# A nanobody against a ClpX-type ZB domain-containing protein

A loop tryptophan with acidic neighbours marks this site on the target, a ClpX-type ZB domain-containing protein from Pseudomonadota. However plausible they look, the structures and binding effects described here are computed, not measured.

Target sequence: MSDEMKYVECCSHGKQQATFVCQHIIQTLRDGQPRGFWSAEPEPGDTRPDSWCSECEDKVTSTGGEWNDESEAFAGVTLLCGACYDRAKEINGLT

Starting nanobody: QVQLVETGGGLVQPGGSLRLSCTASGFTGRAYYDNWVRQAPGKGLEWLSRINYLGKSIKYADSVKGRFTISRDNAKNTLYLQMNSLQPDDTAVYFCARERYTFRGHPGEYSSWGQGTQVTVSS

Structure prediction before any mutation:
């Protein structure tokens, strides 16, 4: 991944900075179902580190405790804009 | 963000043992790797060992395998390195370092470092 800032066009929020997440925490924005919220250790100034759901964490744990091809394929890593990230974090963090 | 503080260094005779501790405070994520790294006088950094936040992934450098044991106590937010059979070549400043636990694409990147603790092995 690049050190450059990433931007996406969010249909609800316009152009915003984006963060890599698993596909599953995005589903919460559509169905309201919390899926847990795990995050990478943040760097200074990073308020939105890479994040994933509890099922993804279980997948990493069951395949050796490190991210690998299998767990990344399961996660279906994608970009999520900062505003949507914040909403997903709020809802998914309820569990 | 997270602050790491090493303790337990000191002077020990060859063949002796020490246990280093690294206590985390401040903000800490839910998932991470912790590492021990050392720097001998006049040399570069040498990676020694890594453990994930659950203790399920543990790795050692060949130079310390069998003599050093990494462990953690999550109730105390503390990482340990038990060092046995110490020799003069183990003399170094020992650091704990937190490594990002995330999607691959950022290998070997450390987010936080302790200040280090001196270990001296001398008769």
């Amino acid at each position: 991944m690049s050190d450059e800032m990433k931007y996406v066009e969010c249909c609800s929020h316009g152009k915003q900075q984006a963060t890599f997440v698993c596909q599953h925490i995005i589903q919460t924005l559509r169905d309201g179902q919390p899926r847990g919220f795990w995050s990478a250790e943040p760097e200074p100034g990073d308020t939105r580190p890479d994040s994933w759901c509890s099922e993804c964490e279980d997948k990493v744990t069951s395949t050796g405790g490190e991210w690998n091809d299998e767990s990344e394929a399961f996660a279906g890593v994608t970009l999520l804009c900062g505003a949507c990230y914040d909403r997903a974090k709020e809802i998914n963090g309820l569990t | 963000q997270v602050q790491l503080v090493e303790t337990g260094g000191g002077l020990v005779q060859p063949g002796g043992s020490l246990r280093l501790s690294c206590t985390a405070s401040g903000f800490t994520g839910r998932a991470y790797y912790d590492n021990w790294v050392r720097q001998a006088p006049g040399k570069g950094l040498e990676w020694l060992s890594r453990i994930n936040y659950l203790g399920k992934s543990i790795k050692y450098a060949d130079s310390v395998k069998g003599r050093f044991t990494i462990s953690r106590d999550n109730a105390k937010n503390t990482l340990y390195l038990q060092m046995n059979s110490l020799q003069p070549d183990d003399t170094a400043v020992y650091f704990c370092a937190r490594e990002r636990y995330t999607f691959r694409g950022h290998p070997g990147e450390y987010s936080s470092w302790g200040q280090g603790t001196q270990v001296t092995v001398s008769s």

Numbering runs sequentially along each chain, not by an antibody scheme. The tryptophan is target W67, and the binder's F103, in CDR3, lies against it and against target F20, V21, D50, W52 and V77. Each candidate is made from the best design so far, the incumbent, and compared with it.

## The loops around target E66 and D50

S57R, in the binder's CDR2, is predicted to be deleterious. The serine hydrogen-bonds to target E66, whereas the arginine variant cannot be placed reliably. Binder R50 and K59 already form salt bridges with E66, so another long cation may simply crowd them.

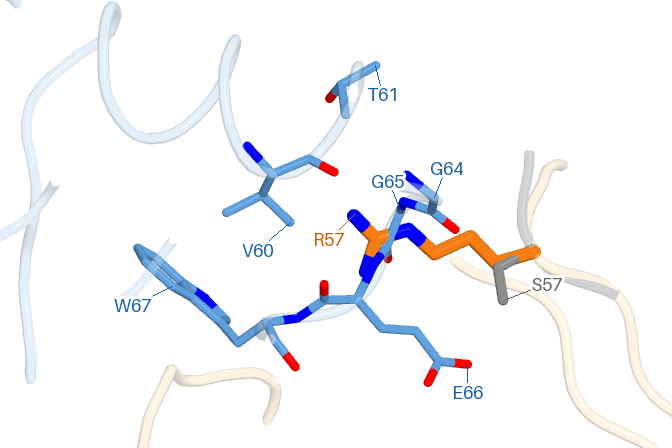
S57R laid onto the earlier pose, with the old side chain gray, the new one orange and target residues, including G65, E66 and W67, blue. The close-ups each come from a single predicted structure, whose polar contacts are dashed; a bond that most other predictions lack is treated as absent in the text.

With T102M, in CDR3, the modelled interaction gets weaker. The threonine rests against target D50 and hydrogen-bonds to it. The candidate has no trustworthy pose, but losing the hydroxyl and adding length are both plausible costs.

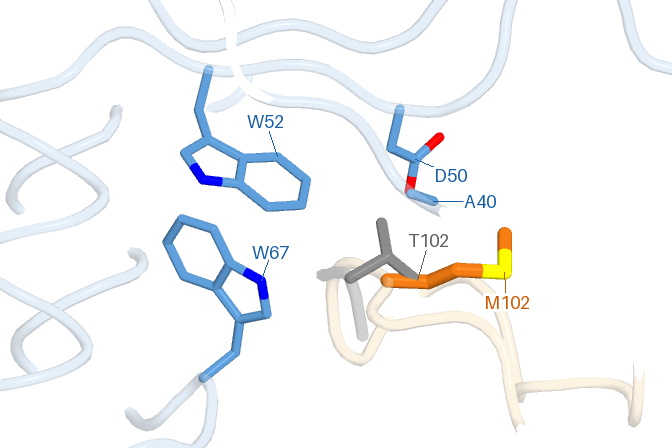
T102M beside target A40, D50, W52 and W67.

## CDR3 and the acidic surface

T28R+R100K is superior by the score and becomes the incumbent. In CDR1, T28 only grazes target E41, and R28 finds no lasting partner. K100 keeps the arginine's salt bridge to target E43. Elsewhere, binder F27 settles against E41, and binder E109 no longer sits close to the like-charged E43. Neither substitution can be credited alone.

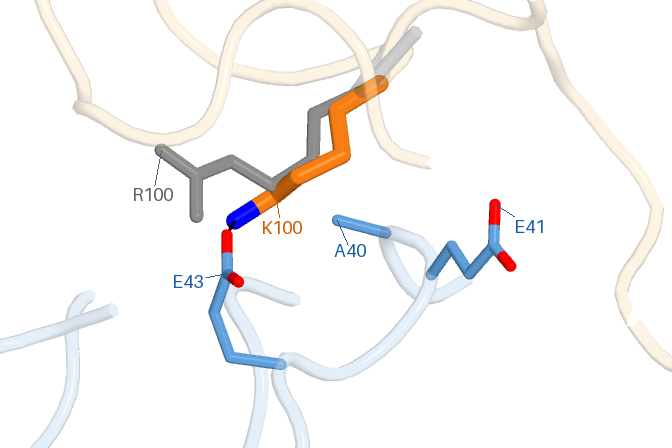
R100K near target A40, E41 and E43.

Y101W+R104L is far inferior by the score. Binder Y101 lies against target W52, E57 and W67 and hydrogen-bonds to E57, while R104 runs along W67 and N68 and forms salt bridges with D69 and E72. No dependable pose emerges. Removing a hydroxyl and a positive charge from among these carboxylates probably hurts, though the shares are unknown.

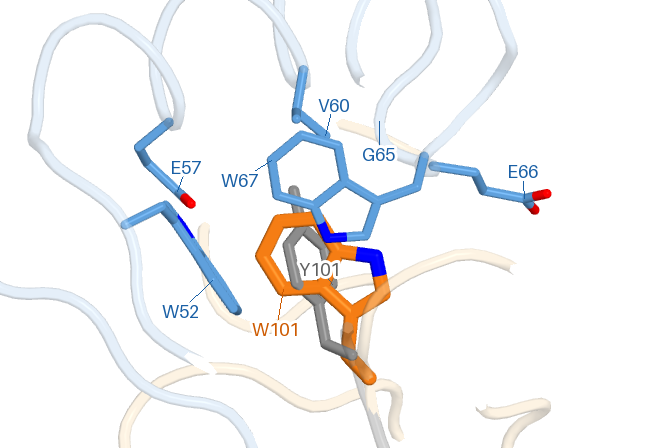
Y101W among target W52, E57, V60 and W67.

P107H, further along CDR3, weakens the modelled interaction. The proline has no persistent target contact and the variant's placement is uncertain, so contacts do not explain this. Proline may help by restraining the loop.

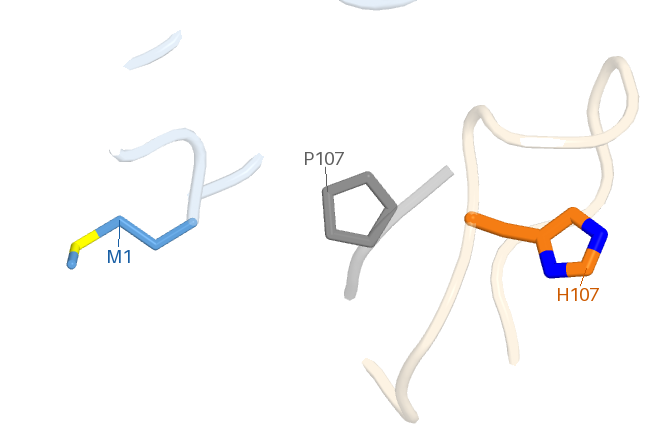
P107H laid onto the earlier pose, with target M1.

Y101R is predicted to be beneficial and is carried forward. The hydrogen bond to target E57 becomes a salt bridge, and contact with W67 survives. Position 101 leaves target W52, which binder A31 now meets instead of W38, and binder Y53 loses its W38 contact and E57 hydrogen bond. Arginine seems to suit a spot offering both a carboxylate and an aromatic ring.

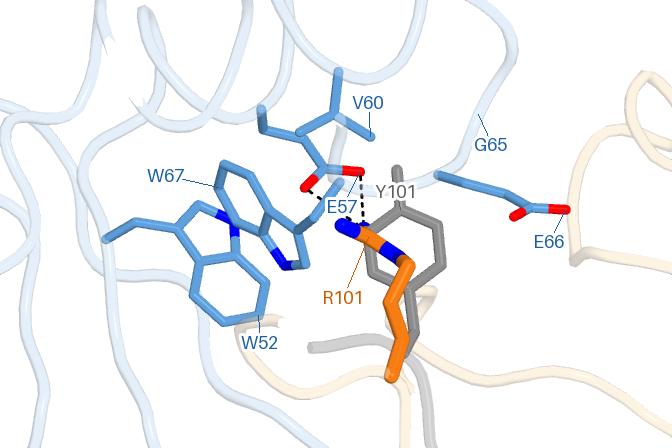
Y101R with target W52, E57, V60 and W67.

The modelled interaction gets much weaker with T102N+R104T. In the incumbent, T102 touches target D50, and R104 pairs with D69 and E72 and hydrogen-bonds to the N68 backbone. The candidate cannot be positioned with confidence. A short, neutral threonine could not replace those salt bridges, although T102N may contribute too.

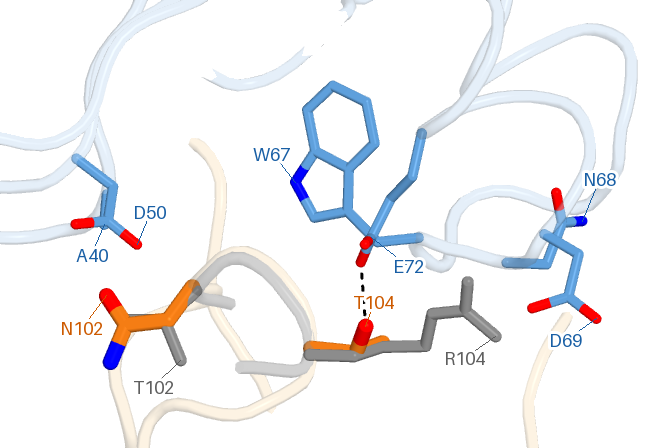
T102N+R104T with target D50, W67, N68, D69 and E72.

## CDR1, CDR3 and the target's W38 to E43 stretch

R30P, in CDR1, is inferior by the score. Both side chains lie against target W38. Binder Y53 gains a hydrogen bond to target T61, but binder R98 leaves E41 and R104 loses its bond to the N68 backbone. The cost may be indirect, or may reflect the lost positive charge.

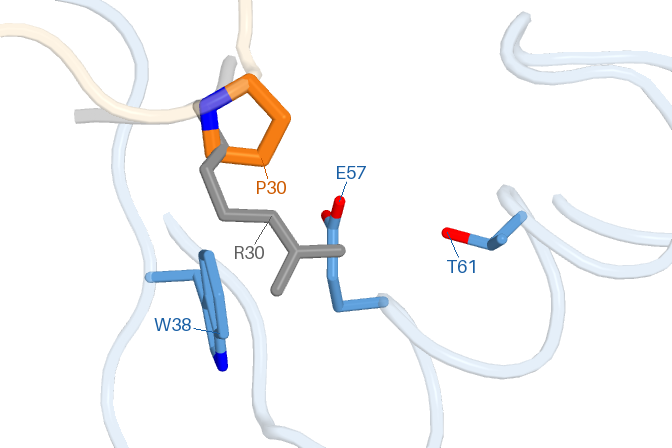
R30P with target W38, E57 and T61.

R30L+H106D is predicted to be strongly deleterious. The incumbent's R30 touches target W38, and its H106, in CDR3, sits against target F20 and D50, hydrogen-bonding to the latter. The new pose is too uncertain to read, but an aspartate beside D50 should be repelled. The leucine's share is unresolved.

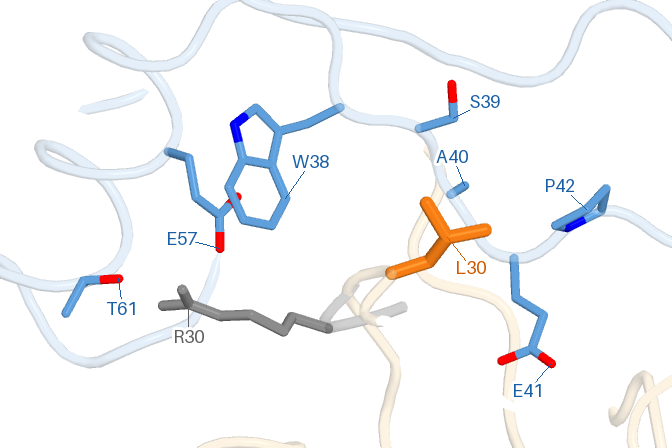
R30L laid onto the earlier pose, near target W38, A40, E41 and P42.

With A31P+K100R the modelled interaction gets stronger, and both substitutions are kept. P31 touches target W38 as well as W52, where alanine reaches only W52. The restored R100 trades lysine's salt bridges to target E43 and D46 for hydrogen bonds to the E41 and P42 backbone. Binder R30 shifts from W38 to E41 and P42, bonding to the A40 backbone. A proline ring against tryptophans and arginines along the backbone could both help.

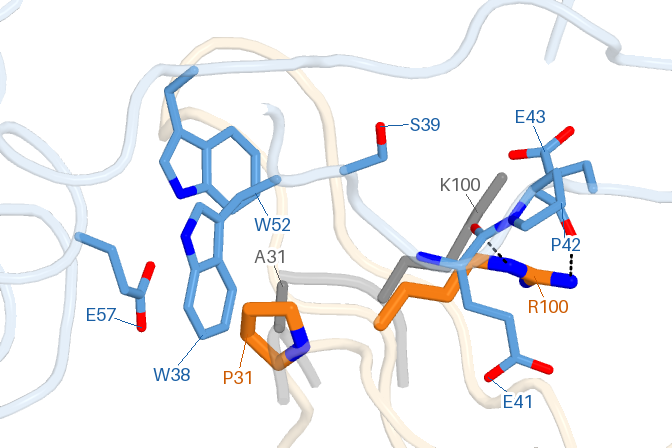
A31P+K100R with target W38, E41, P42, E43 and W52.

E109R, in CDR3, is superior by the score and joins the incumbent. By now the glutamate is again close to target E43. Its replacement only brushes E43, while binder R100 gains a salt bridge there. I read this as relief of repulsion more than a new contact at 109.

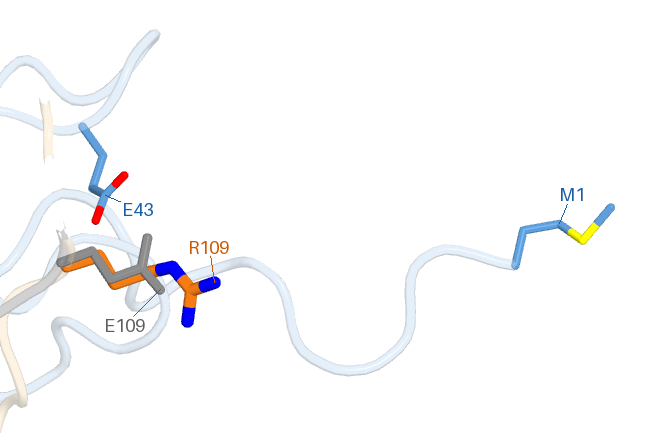
E109R with target M1 and E43.

## CDR2 and CDR3 facing target G65, E57 and D50

N52T+H106D comes out far inferior by the score. In CDR2, T52 still touches target G65 but lacks asparagine's hydrogen bond to its backbone. D106 stays against target F20 and D50, with like charges now replacing a hydrogen bond, and binder T102 loses D50. A new salt bridge from binder R28 to target E41 apparently cannot compensate. Either substitution could be costly.

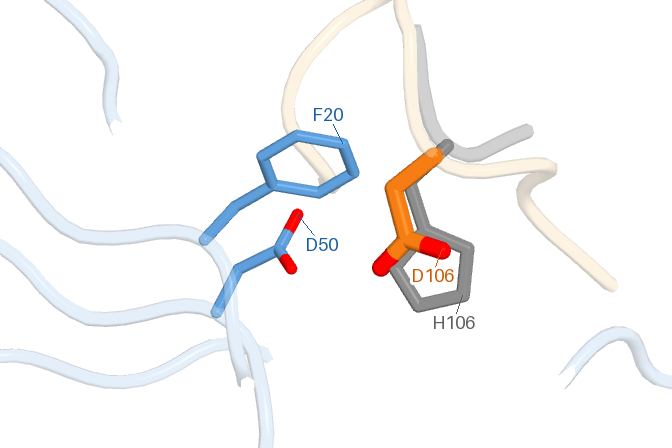
H106D beside target F20 and D50.

R101K makes the modelled interaction much weaker. Lysine keeps the salt bridge to target E57 but lies against W52 instead of V60 and W67, and neighbouring binder R100 loses contacts with target E41 and P42. Charge alone therefore seems insufficient: arginine's longer reach and flat guanidinium may position this part of CDR3.

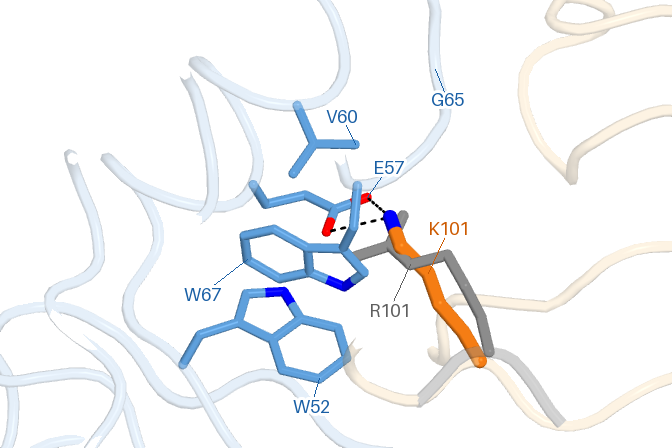
R101K among target W52, E57, V60 and W67.

K56R+R101K is predicted to be strongly deleterious. In CDR2, K56 has no stable partner and R56 merely skims target T61. K101 retains target E57 and W67 and adds W52, but loses V60, while binder R30 and R100 lose hydrogen bonds to the target backbone. Given its effect alone, R101K probably accounts for much of this.

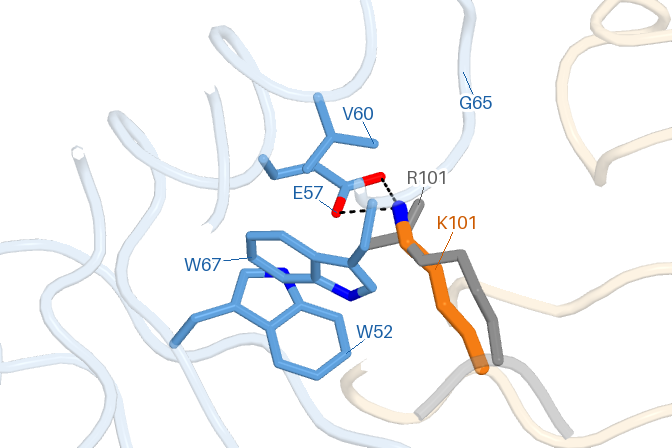
R101K in this candidate, with target W52, E57, V60 and W67.

H106Y+R109S is inferior by the score. Tyrosine hardly reaches target D50, giving up histidine's hydrogen bond and its contact with F20. S109 gains a hydrogen bond to target E43, which arginine only brushes, but binder T102 and R104 lose contacts with D50 and N68 respectively. The losses suggest a poor fit at 106 without isolating it.

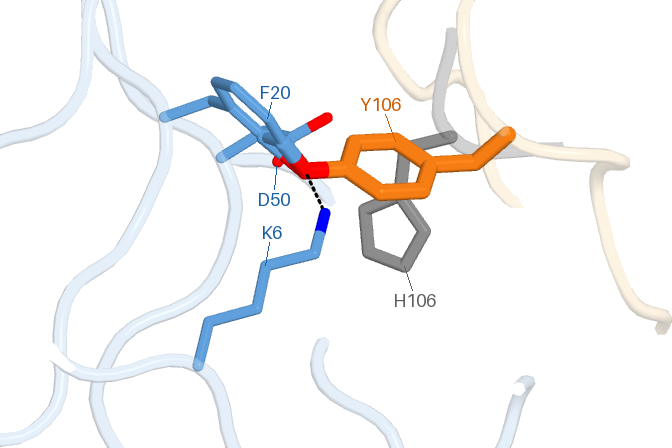
H106Y with target K6, F20 and D50.

With R101K+H106D, the modelled interaction gets much weaker. No reliable pose shows what replaces R101's contacts with target E57, V60 and W67, or H106's with F20 and D50. The lysine is costly alone, and repulsion at D50 may add to that.

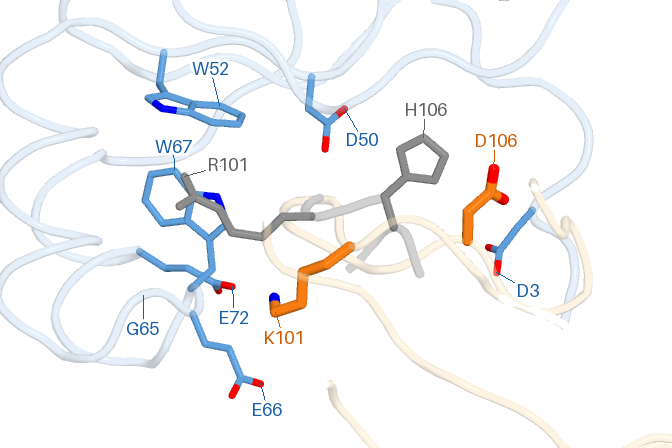
R101K+H106D with target D50, W52, E66 and W67.

R101K+H106Y is far inferior by the score. The same incumbent contacts are at stake, and again the binder's placement is uncertain. R101K could suffice to explain the result, so it says little about tyrosine.

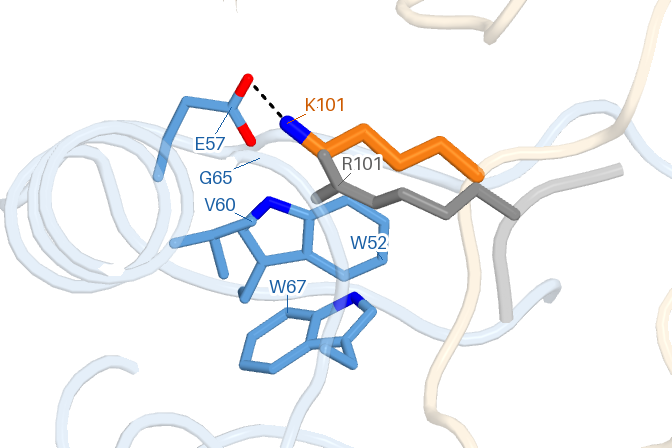
R101K with target W52, E57, V60, G65 and W67.

## The interface as a whole

The best design carries T28R+A31P+Y101R+E109R, with position 100 back at arginine. It is far superior to the start by the score, and its interface is predicted with confidence.

Final sequence: QVQLVETGGGLVQPGGSLRLSCTASGFRGRPYYDNWVRQAPGKGLEWLSRINYLGKSIKYADSVKGRFTISRDNAKNTLYLQMNSLQPDDTAVYFCARERRTFRGHPGRYSSWGQGTQVTVSS

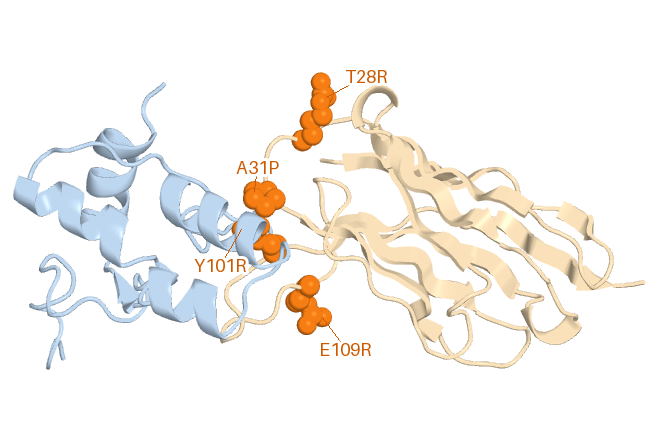
The final complex, with the target pale blue, the binder pale orange and side chains that differ from the start as orange spheres.

The predictions favor a CDR3 that surrounds an aromatic centre, F103, with arginines: R100 on target E41 to E43, R101 between E57, V60 and W67, and R104 on D69 and E72. The evidence is cleanest at 101, since R100 and R104 change only alongside other positions and F103 is never varied. Near target D50 they favor the binder's polar T102 and H106, with proline retained at 107.

In CDR1, the preferred design has R30 along the target backbone and P31 against W38 and W52, while R28 has no demonstrated role of its own. In CDR2, it keeps N52 on target G65 and a small S57 beside R50 and K59 at target E66.

The predictions argue against acidic side chains at binder 109 and probably 106, long replacements at 57 and 102, and uncharged ones at 30 and probably 104. Positive charge appears to help only where its shape fits, and even lysine is a poor substitute for arginine at 101.